The binder, a nanobody, covers a patch of β-strands and an adjoining loop, where exposed hydrophobic side chains lie among charged ones. This surface belongs to the target, an ATP synthase F1 complex delta/epsilon subunit N-terminal domain-containing protein from the Parcubacteria group. Every structure and effect on binding here is computed, not measured.

Target sequence: MKLNIYSLKNVLYHGDATAVNCKTTSGEITVLDHHQPLISVLPKGVIKVTDAEQKDRYFEVASGFLEVRDKNEMRMLVEEQ

Starting binder: EVQLVESGGGLVQPGGSLRLSCAASGFTFSDYFMSWVRQAPGKGLEWIGRIVVVGFALYNPSLKSLVTISRDNSKNTLYLQMNSLRAEDTATYYCARDDLYGQDGPRGLESLDYWGQGTTVTVSS

This is the structural model for those sequences.
């Protein structure tokens, strides 16, 4: 999927991802390629991004919002820790 | 045509509170993120915060304790609640439509494609 993670003023991640794991208000989820459209609010927690080379990156957030769109696109807006 | 009209500005005493409104028309308000920006006399633009299509908002950390952004999608209206106002909060306050689909959008003001005329808040000291 194409993934963007933003704070208010910065781009924290821009690139391809094969998996995104995070907590939502409804529970922990892992978003894979071609996931159905989804909007969710993120509580305090850690976002784990797995890239195309199977390398993991971690983002600590105080709060956030995620949107999975059609066309294999995902974006997240976060308040950094 | 896209229109954004701010209201609710005026003179307020230090320590006071004020709620600004922004009436939106000419687009599907509920499909867009929205922002508040201010400009103090003789200063540059200061981004206050961004609200997504639901009620989640991100704030400039220096202002987070002073302001609350909300929206009412049924009324096509954006709000800015300000509390404990001080002289340094004297500024013109703008609402703006936030088009995050631009790749440079999250870098502050570059995502803001349409702006209101502004409403002036004066905090007398």
């Amino acid at each position: 999927m194409k993934l963007n993670i933003y704070s208010l003023k910065n781009v924290l991640y821009h690139g391809d991802a094969t998996a995104v794991n995070c907590k939502t208000t409804s529970g922990e989820i892992t978003v894979l390629d071609h996931h159905q459209p989804l909007i969710s609010v993120l509580p305090k927690g850690v976002i784990k991004v797995t890239d195309a080379e199977q390398k993991d990156r971690y983002f600590e957030v105080a709060s956030g919002f995620l949107e999975v769109r059609d066309k294999n696109e995902m974006r997240m807006l976060v308040e950094e820790q | 045509e896209v229109q954004l009209v701010e209201s609710g500005g005026g003179l307020v005493q230090p320590g006071g509170s004020l709620r600004l409104s922004c009436a939106a028309s000419g687009f599907t308000f509920s499909d867009y993120f929205m922002s508040w920006v201010r400009q103090a006399p003789g200063k540059g633009l200061e981004w206050i915060g961004r609200i997504v299509v639901v009620g989640f908002a991100l704030y400039n950390p220096s202002l987070k304790s002073l302001v609350t952004i909300s929206r009412d999608n049924s009324k096509n209206t954006l709000y800015l609640q300000m509390n404990s106002l001080r002289a340094e909060d004297t500024a013109t306050y703008y609402c703006a439509r936030d088009d995050l689909y631009g790749q440079d959008g999250p870098r502050g003001l570059e995502s803001l494609d349409y702006w209101g005329q502004g409403t002036t808040v004066t905090v007398s000291s």

Numbering is sequential along each chain, with no antibody scheme. At the start, the binder's CDR2 loop covers target Ser63 to Phe65, while CDR1 meets target Leu77 and CDR3 reaches target Tyr6, Arg69, Arg75 and Leu77. Each step mutates the working design, the best binder so far.

What happens to binding when the binder carries Gly102Asp? It is predicted to stay about level. Neither glycine nor aspartate makes a lasting target contact from this CDR3 position, which may explain the indifference. The working design is unchanged.

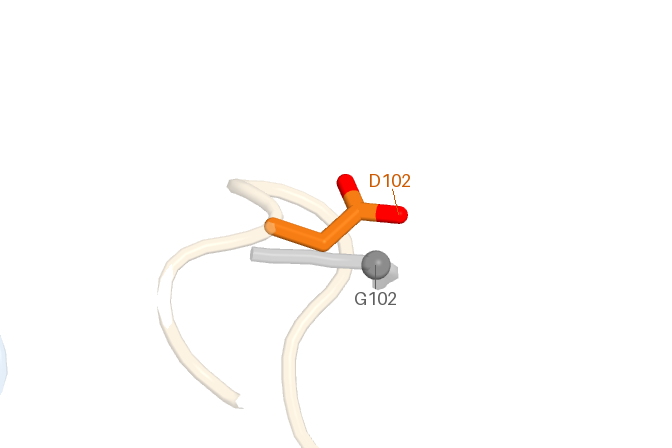
Gly102Asp, with old in gray and new in orange; target residues, otherwise blue, are too distant to be drawn. In every panel, a dashed line is a polar contact in that particular model; the description keeps to bonds found in a majority of the models.

Does a variant with Leu100Phe, Gly102Asp and Arg107Asp retain, exceed or fall short of the working design's binding? It exceeds it in the prediction, and all three CDR3 mutations are kept. Leu100 lies against target Arg75 and Leu77; the larger phenylalanine spans Tyr6 and Leu77 and forms a backbone hydrogen bond to Arg75. Asp102 grazes target Tyr6, and position 107 has no stable contact either way. Better hydrophobic coverage is plausible, but the credit belongs to the set.

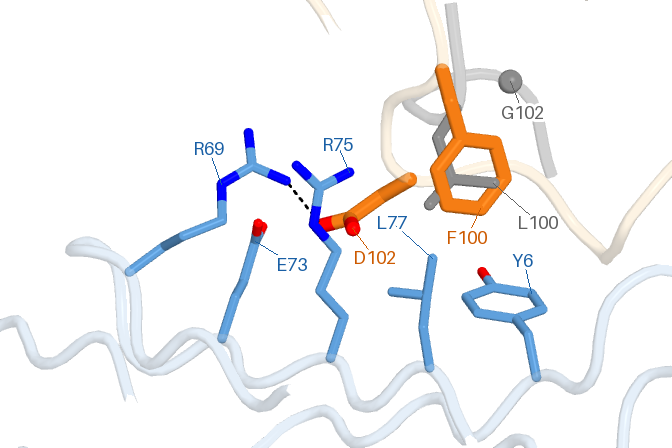
Leu100Phe and Gly102Asp with target Tyr6, Arg69, Glu73, Arg75 and Leu77.

Is Phe56Asp a gain-of-affinity mutation? No, predicted affinity drops sharply. The CDR2 phenylalanine covers target Ser63, Gly64 and Phe65, whereas the variant cannot be placed reliably. Glycine leaves backbone exposed for a ring to rest on, and a charged group is probably costly to bury there.

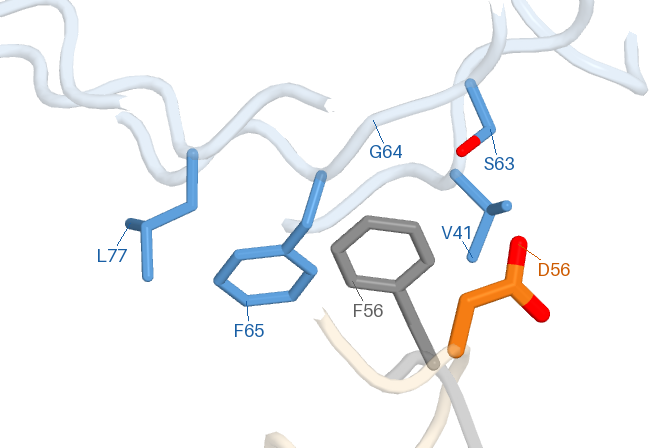
Phe56Asp, laid onto the earlier pose, with target Val41, Ser63, Gly64, Phe65 and Leu77.

Would Val52Leu help or hurt the interaction? It is expected to hurt badly. Val52 in CDR2 sits against target Phe65, and with leucine no convincing complex emerges. Both are hydrophobic, so the likely problem is leucine's extra length or different branching.

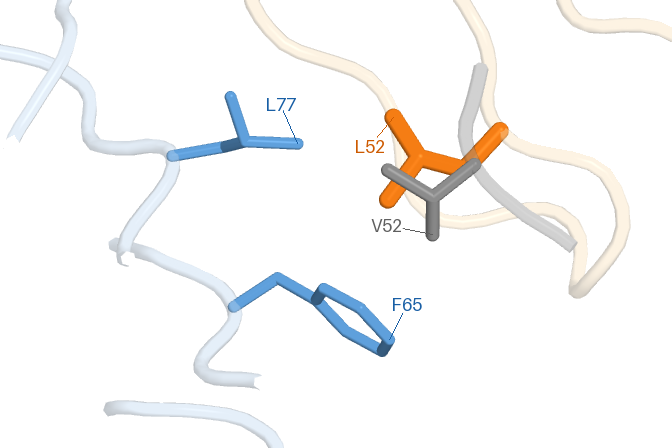
Val52Leu with target Phe65 and Leu77.

Does Pro106Ser make a better or a worse binder? A far worse one, as modelled. This CDR3 proline nestles against target Tyr6 and the loop from Leu8 to Val11; the serine variant's placement is uncertain. Serine may sacrifice both nonpolar contact and the stiffness that shapes CDR3.

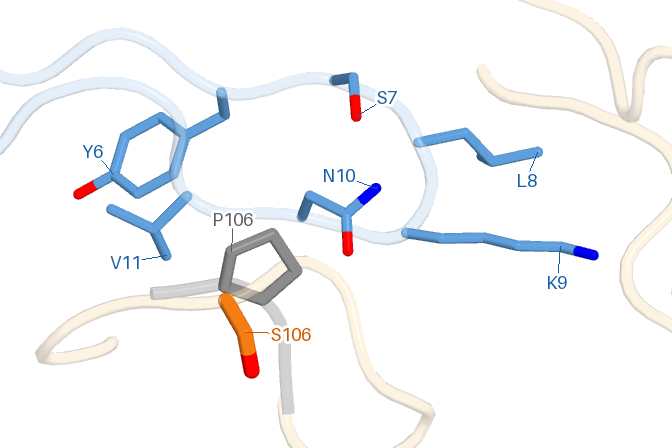
Pro106Ser with target Tyr6 through Val11.

How does binding respond to Arg50Tyr? It is predicted to deteriorate greatly. Arg50 in CDR2 only brushes target Leu8 and Leu77, yet tyrosine leaves the binder without a dependable position. Such light contacts do not explain the loss.

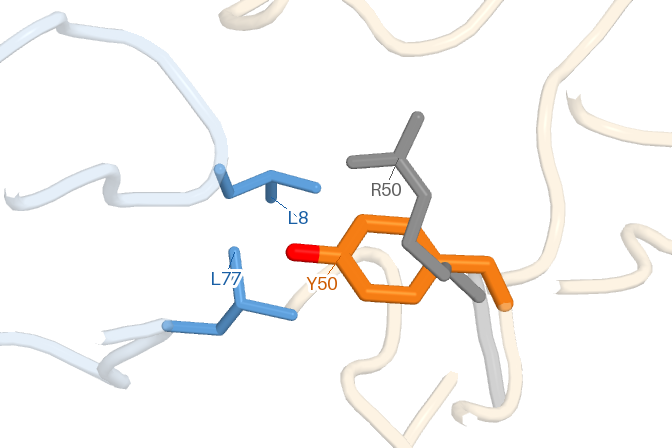
Arg50Tyr with target Leu8 and Leu77.

With Phe56Arg, Tyr101Gly and Asp104Asn, does binding match, exceed or fall short of the working design's? Computed binding falls far short, with no trustworthy arrangement of the complex. In CDR3, Tyr101 and Asp104 merely skim target Arg75 and Val11, respectively. Losing the Phe56 ring from target Ser63 to Phe65 is thus the main suspect, though this step cannot separate the three.

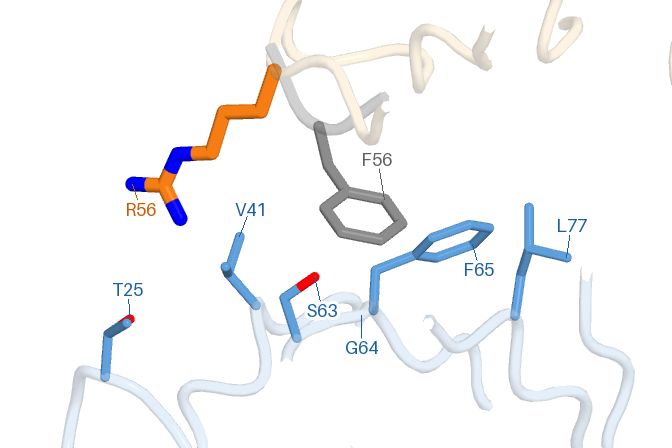
Phe56Arg with target Thr25, Val41, Ser63, Gly64, Phe65 and Leu77.

Does Phe33Ser raise affinity? No, it greatly reduces modelled affinity. This CDR1 ring rests on target Arg75, and the serine variant has no clear docking position. Serine is probably too small to replace an aromatic face against arginine's long side chain.

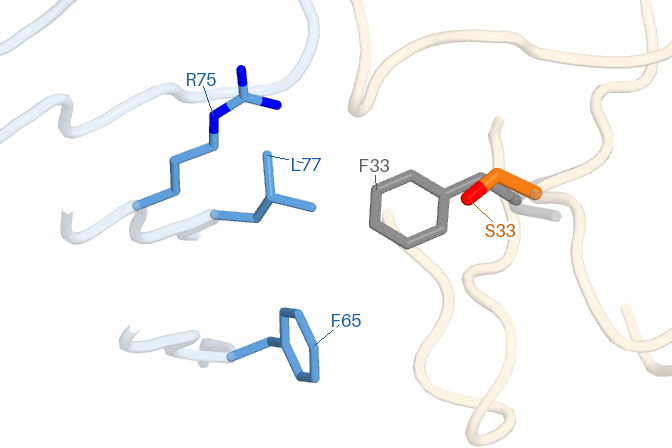
Phe33Ser with target Phe65, Arg75 and Leu77.

Would Val53Tyr together with Tyr101Ile help or hurt? The pair is predicted to help, and both join the working design. Val53 in CDR2 makes no persistent contact, but tyrosine reaches target Phe65 and Glu67 and hydrogen-bonds to Glu67 and Arg75. Ile101 gives up a faint contact with target Arg75. A ring tipped with a hydroxyl suits this mixed surface and may explain the gain, although neither mutation is tested alone.

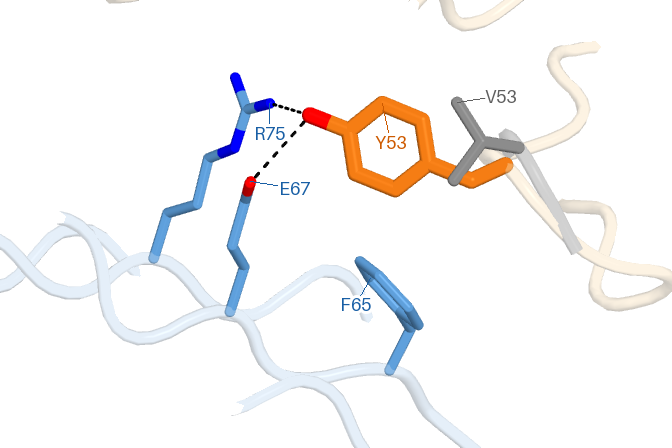
Val53Tyr with target Phe65, Glu67 and Arg75.

Is the binder better or worse with Phe100Trp and Ile101Leu? Worse, by prediction. Tryptophan still meets target Tyr6, Arg75 and Leu77 but loses the backbone hydrogen bond to Arg75. Position 101 stays uninvolved, and binder Phe56 gains contact with target Leu77. The bulkier ring may displace the backbone, though Leu101 could contribute.

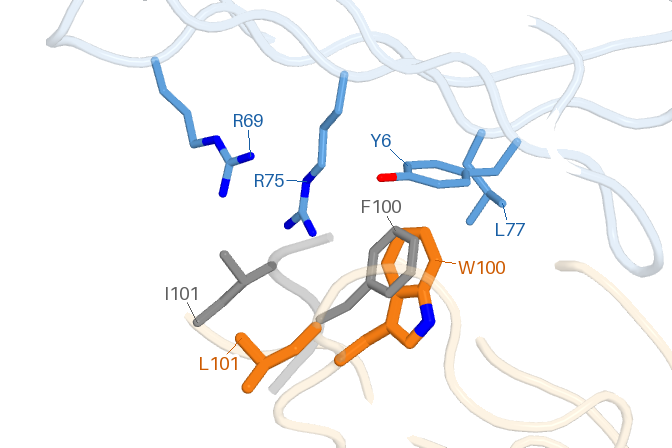
Phe100Trp and Ile101Leu with target Tyr6, Arg69, Arg75 and Leu77.

What happens to binding with Phe100Ile? It is expected to stay roughly level. Isoleucine no longer leans on target Arg75, but preserves the backbone hydrogen bond to it and the contacts with Tyr6 and Leu77. An aromatic ring therefore seems unnecessary here. The working design keeps Phe100.

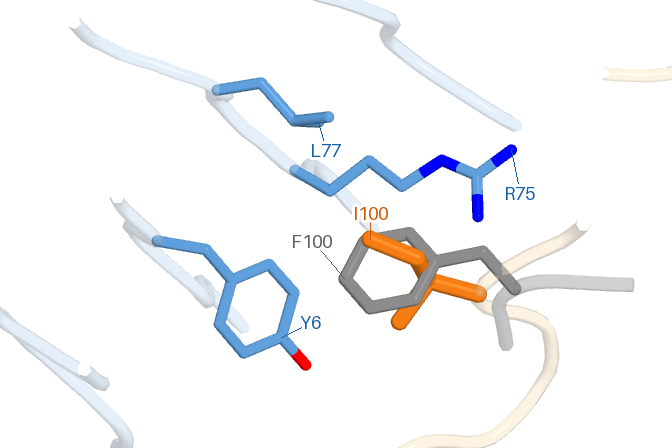
Phe100Ile with target Tyr6, Arg75 and Leu77.

Does Phe56Asn retain, exceed or fall short of the working design's binding? It falls far short in the model. The ring over target Ser63, Gly64 and Phe65 is gone, and no reliable complex is found. Since asparagine is neutral, the losses at this position point to the missing ring more than to charge alone.

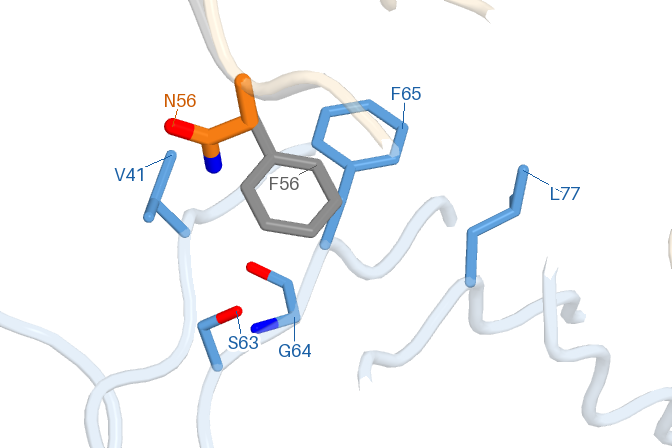
Phe56Asn, laid onto the earlier pose, with target Val41, Ser63, Gly64, Phe65 and Leu77.

Do Tyr53Ile and Val54Leu bring a gain in affinity? No, computed affinity falls steeply. Ile53 loses the tyrosine's packing and its hydrogen bonds to target Glu67 and Arg75, and just grazes Ile39. Its CDR2 neighbor, now leucine, keeps target Phe65 and adds Ile39, Ser40 and Val41, while binder Phe33 loses target Arg75. The new contacts apparently cannot replace the old, though either mutation may be at fault.

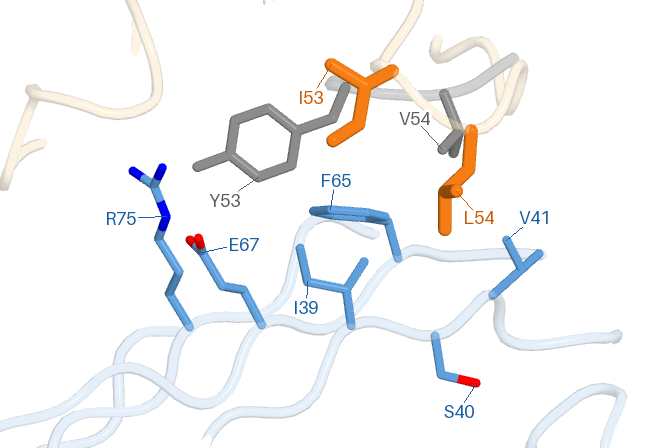
Tyr53Ile and Val54Leu with target Ile39, Ser40, Val41, Phe65, Glu67 and Arg75.

Would Asp107Ser help or hurt the interaction? It helps in the prediction and is carried forward. Aspartate has no consistent contact, and serine only brushes target Lys9. Elsewhere in CDR3, Asp102 gains a hydrogen bond to target Tyr6, and Phe100 stops resting on target Arg75. The benefit may be indirect, through a resettling of the loop.

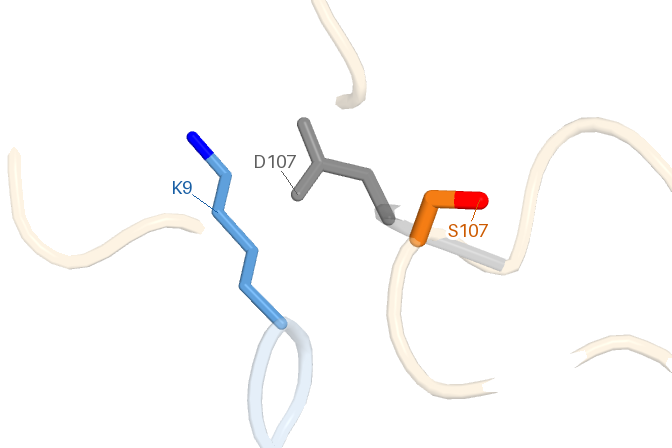
Asp107Ser with target Lys9.

Does Phe33Arg give a better or a worse binder? A much worse one is predicted. Phe33 now covers target Arg75 and Leu77, while the arginine variant finds no credible fit. Repulsion from target Arg75 is possible, but the similar result with serine suggests that losing the ring is enough.

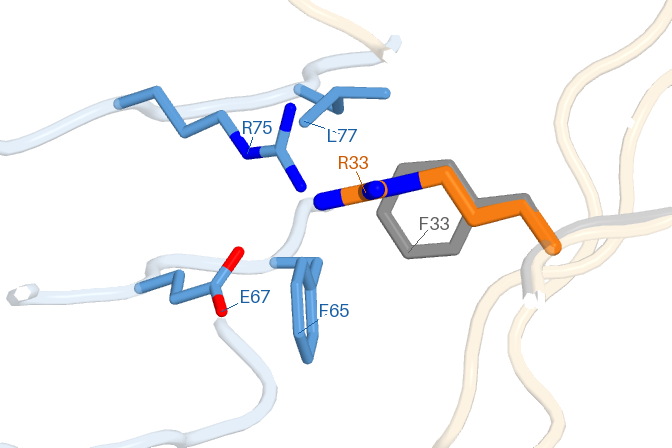
Phe33Arg, laid onto the earlier pose, with target Phe65, Glu67, Arg75 and Leu77.

What becomes of binding with Phe100Asp? Modelled binding deteriorates severely, leaving the binder's position unresolved. Phe100 bridges target Tyr6 and Leu77 and makes a backbone hydrogen bond to Arg75. Despite that nearby positive charge, the site seems to need a nonpolar side chain.

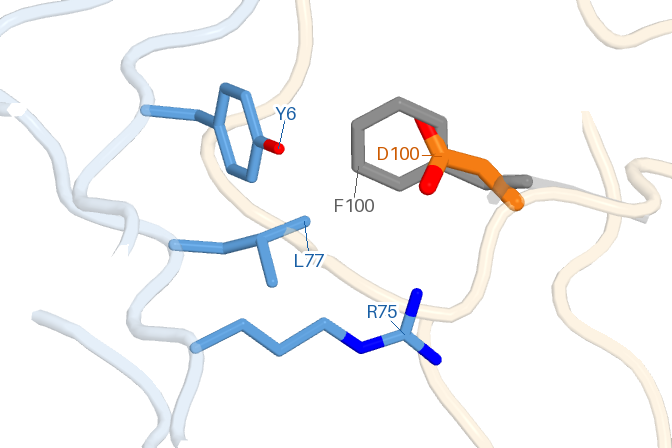
Phe100Asp, laid onto the earlier pose, with target Tyr6, Arg75 and Leu77.

The best design overall carries Val53Tyr, Leu100Phe, Tyr101Ile, Gly102Asp and Arg107Ser. It is predicted to bind far better than the start, with moderate confidence in the modelled interface.

Final binder: EVQLVESGGGLVQPGGSLRLSCAASGFTFSDYFMSWVRQAPGKGLEWIGRIVYVGFALYNPSLKSLVTISRDNSKNTLYLQMNSLRAEDTATYYCARDDFIDQDGPSGLESLDYWGQGTTVTVSS

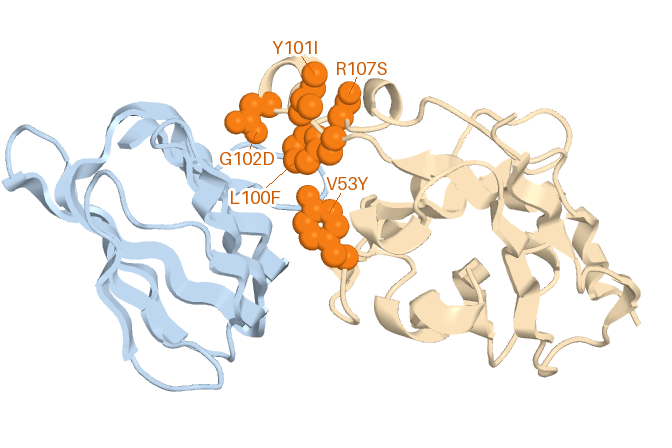
The final complex, with the target pale blue, the binder pale orange and side chains that differ from the start as orange spheres.

The predictions favor a binder that covers target Tyr6, Phe65 and Leu77 with well-fitted hydrophobic side chains and adds hydrogen bonds alongside. On the binder, that means phenylalanine at 33 and 56, compact valine at 52, tyrosine at 53 to reach target Glu67 and Arg75, and phenylalanine or isoleucine at 100 with its backbone hydrogen bond intact. They also favor keeping Arg50 and Pro106, and serine over aspartate at 107. Binder Trp47 and Leu58 cover target Leu8, and binder Lys64 forms a salt bridge with target Glu79, though no step tests these positions.

The changes to avoid are polar or charged replacements at binder positions 33, 56 and 100, and extra bulk at 52. Tryptophan at 100 and leucine at 54, each tried only alongside another mutation, also deserve caution, since added contacts need not improve predicted binding.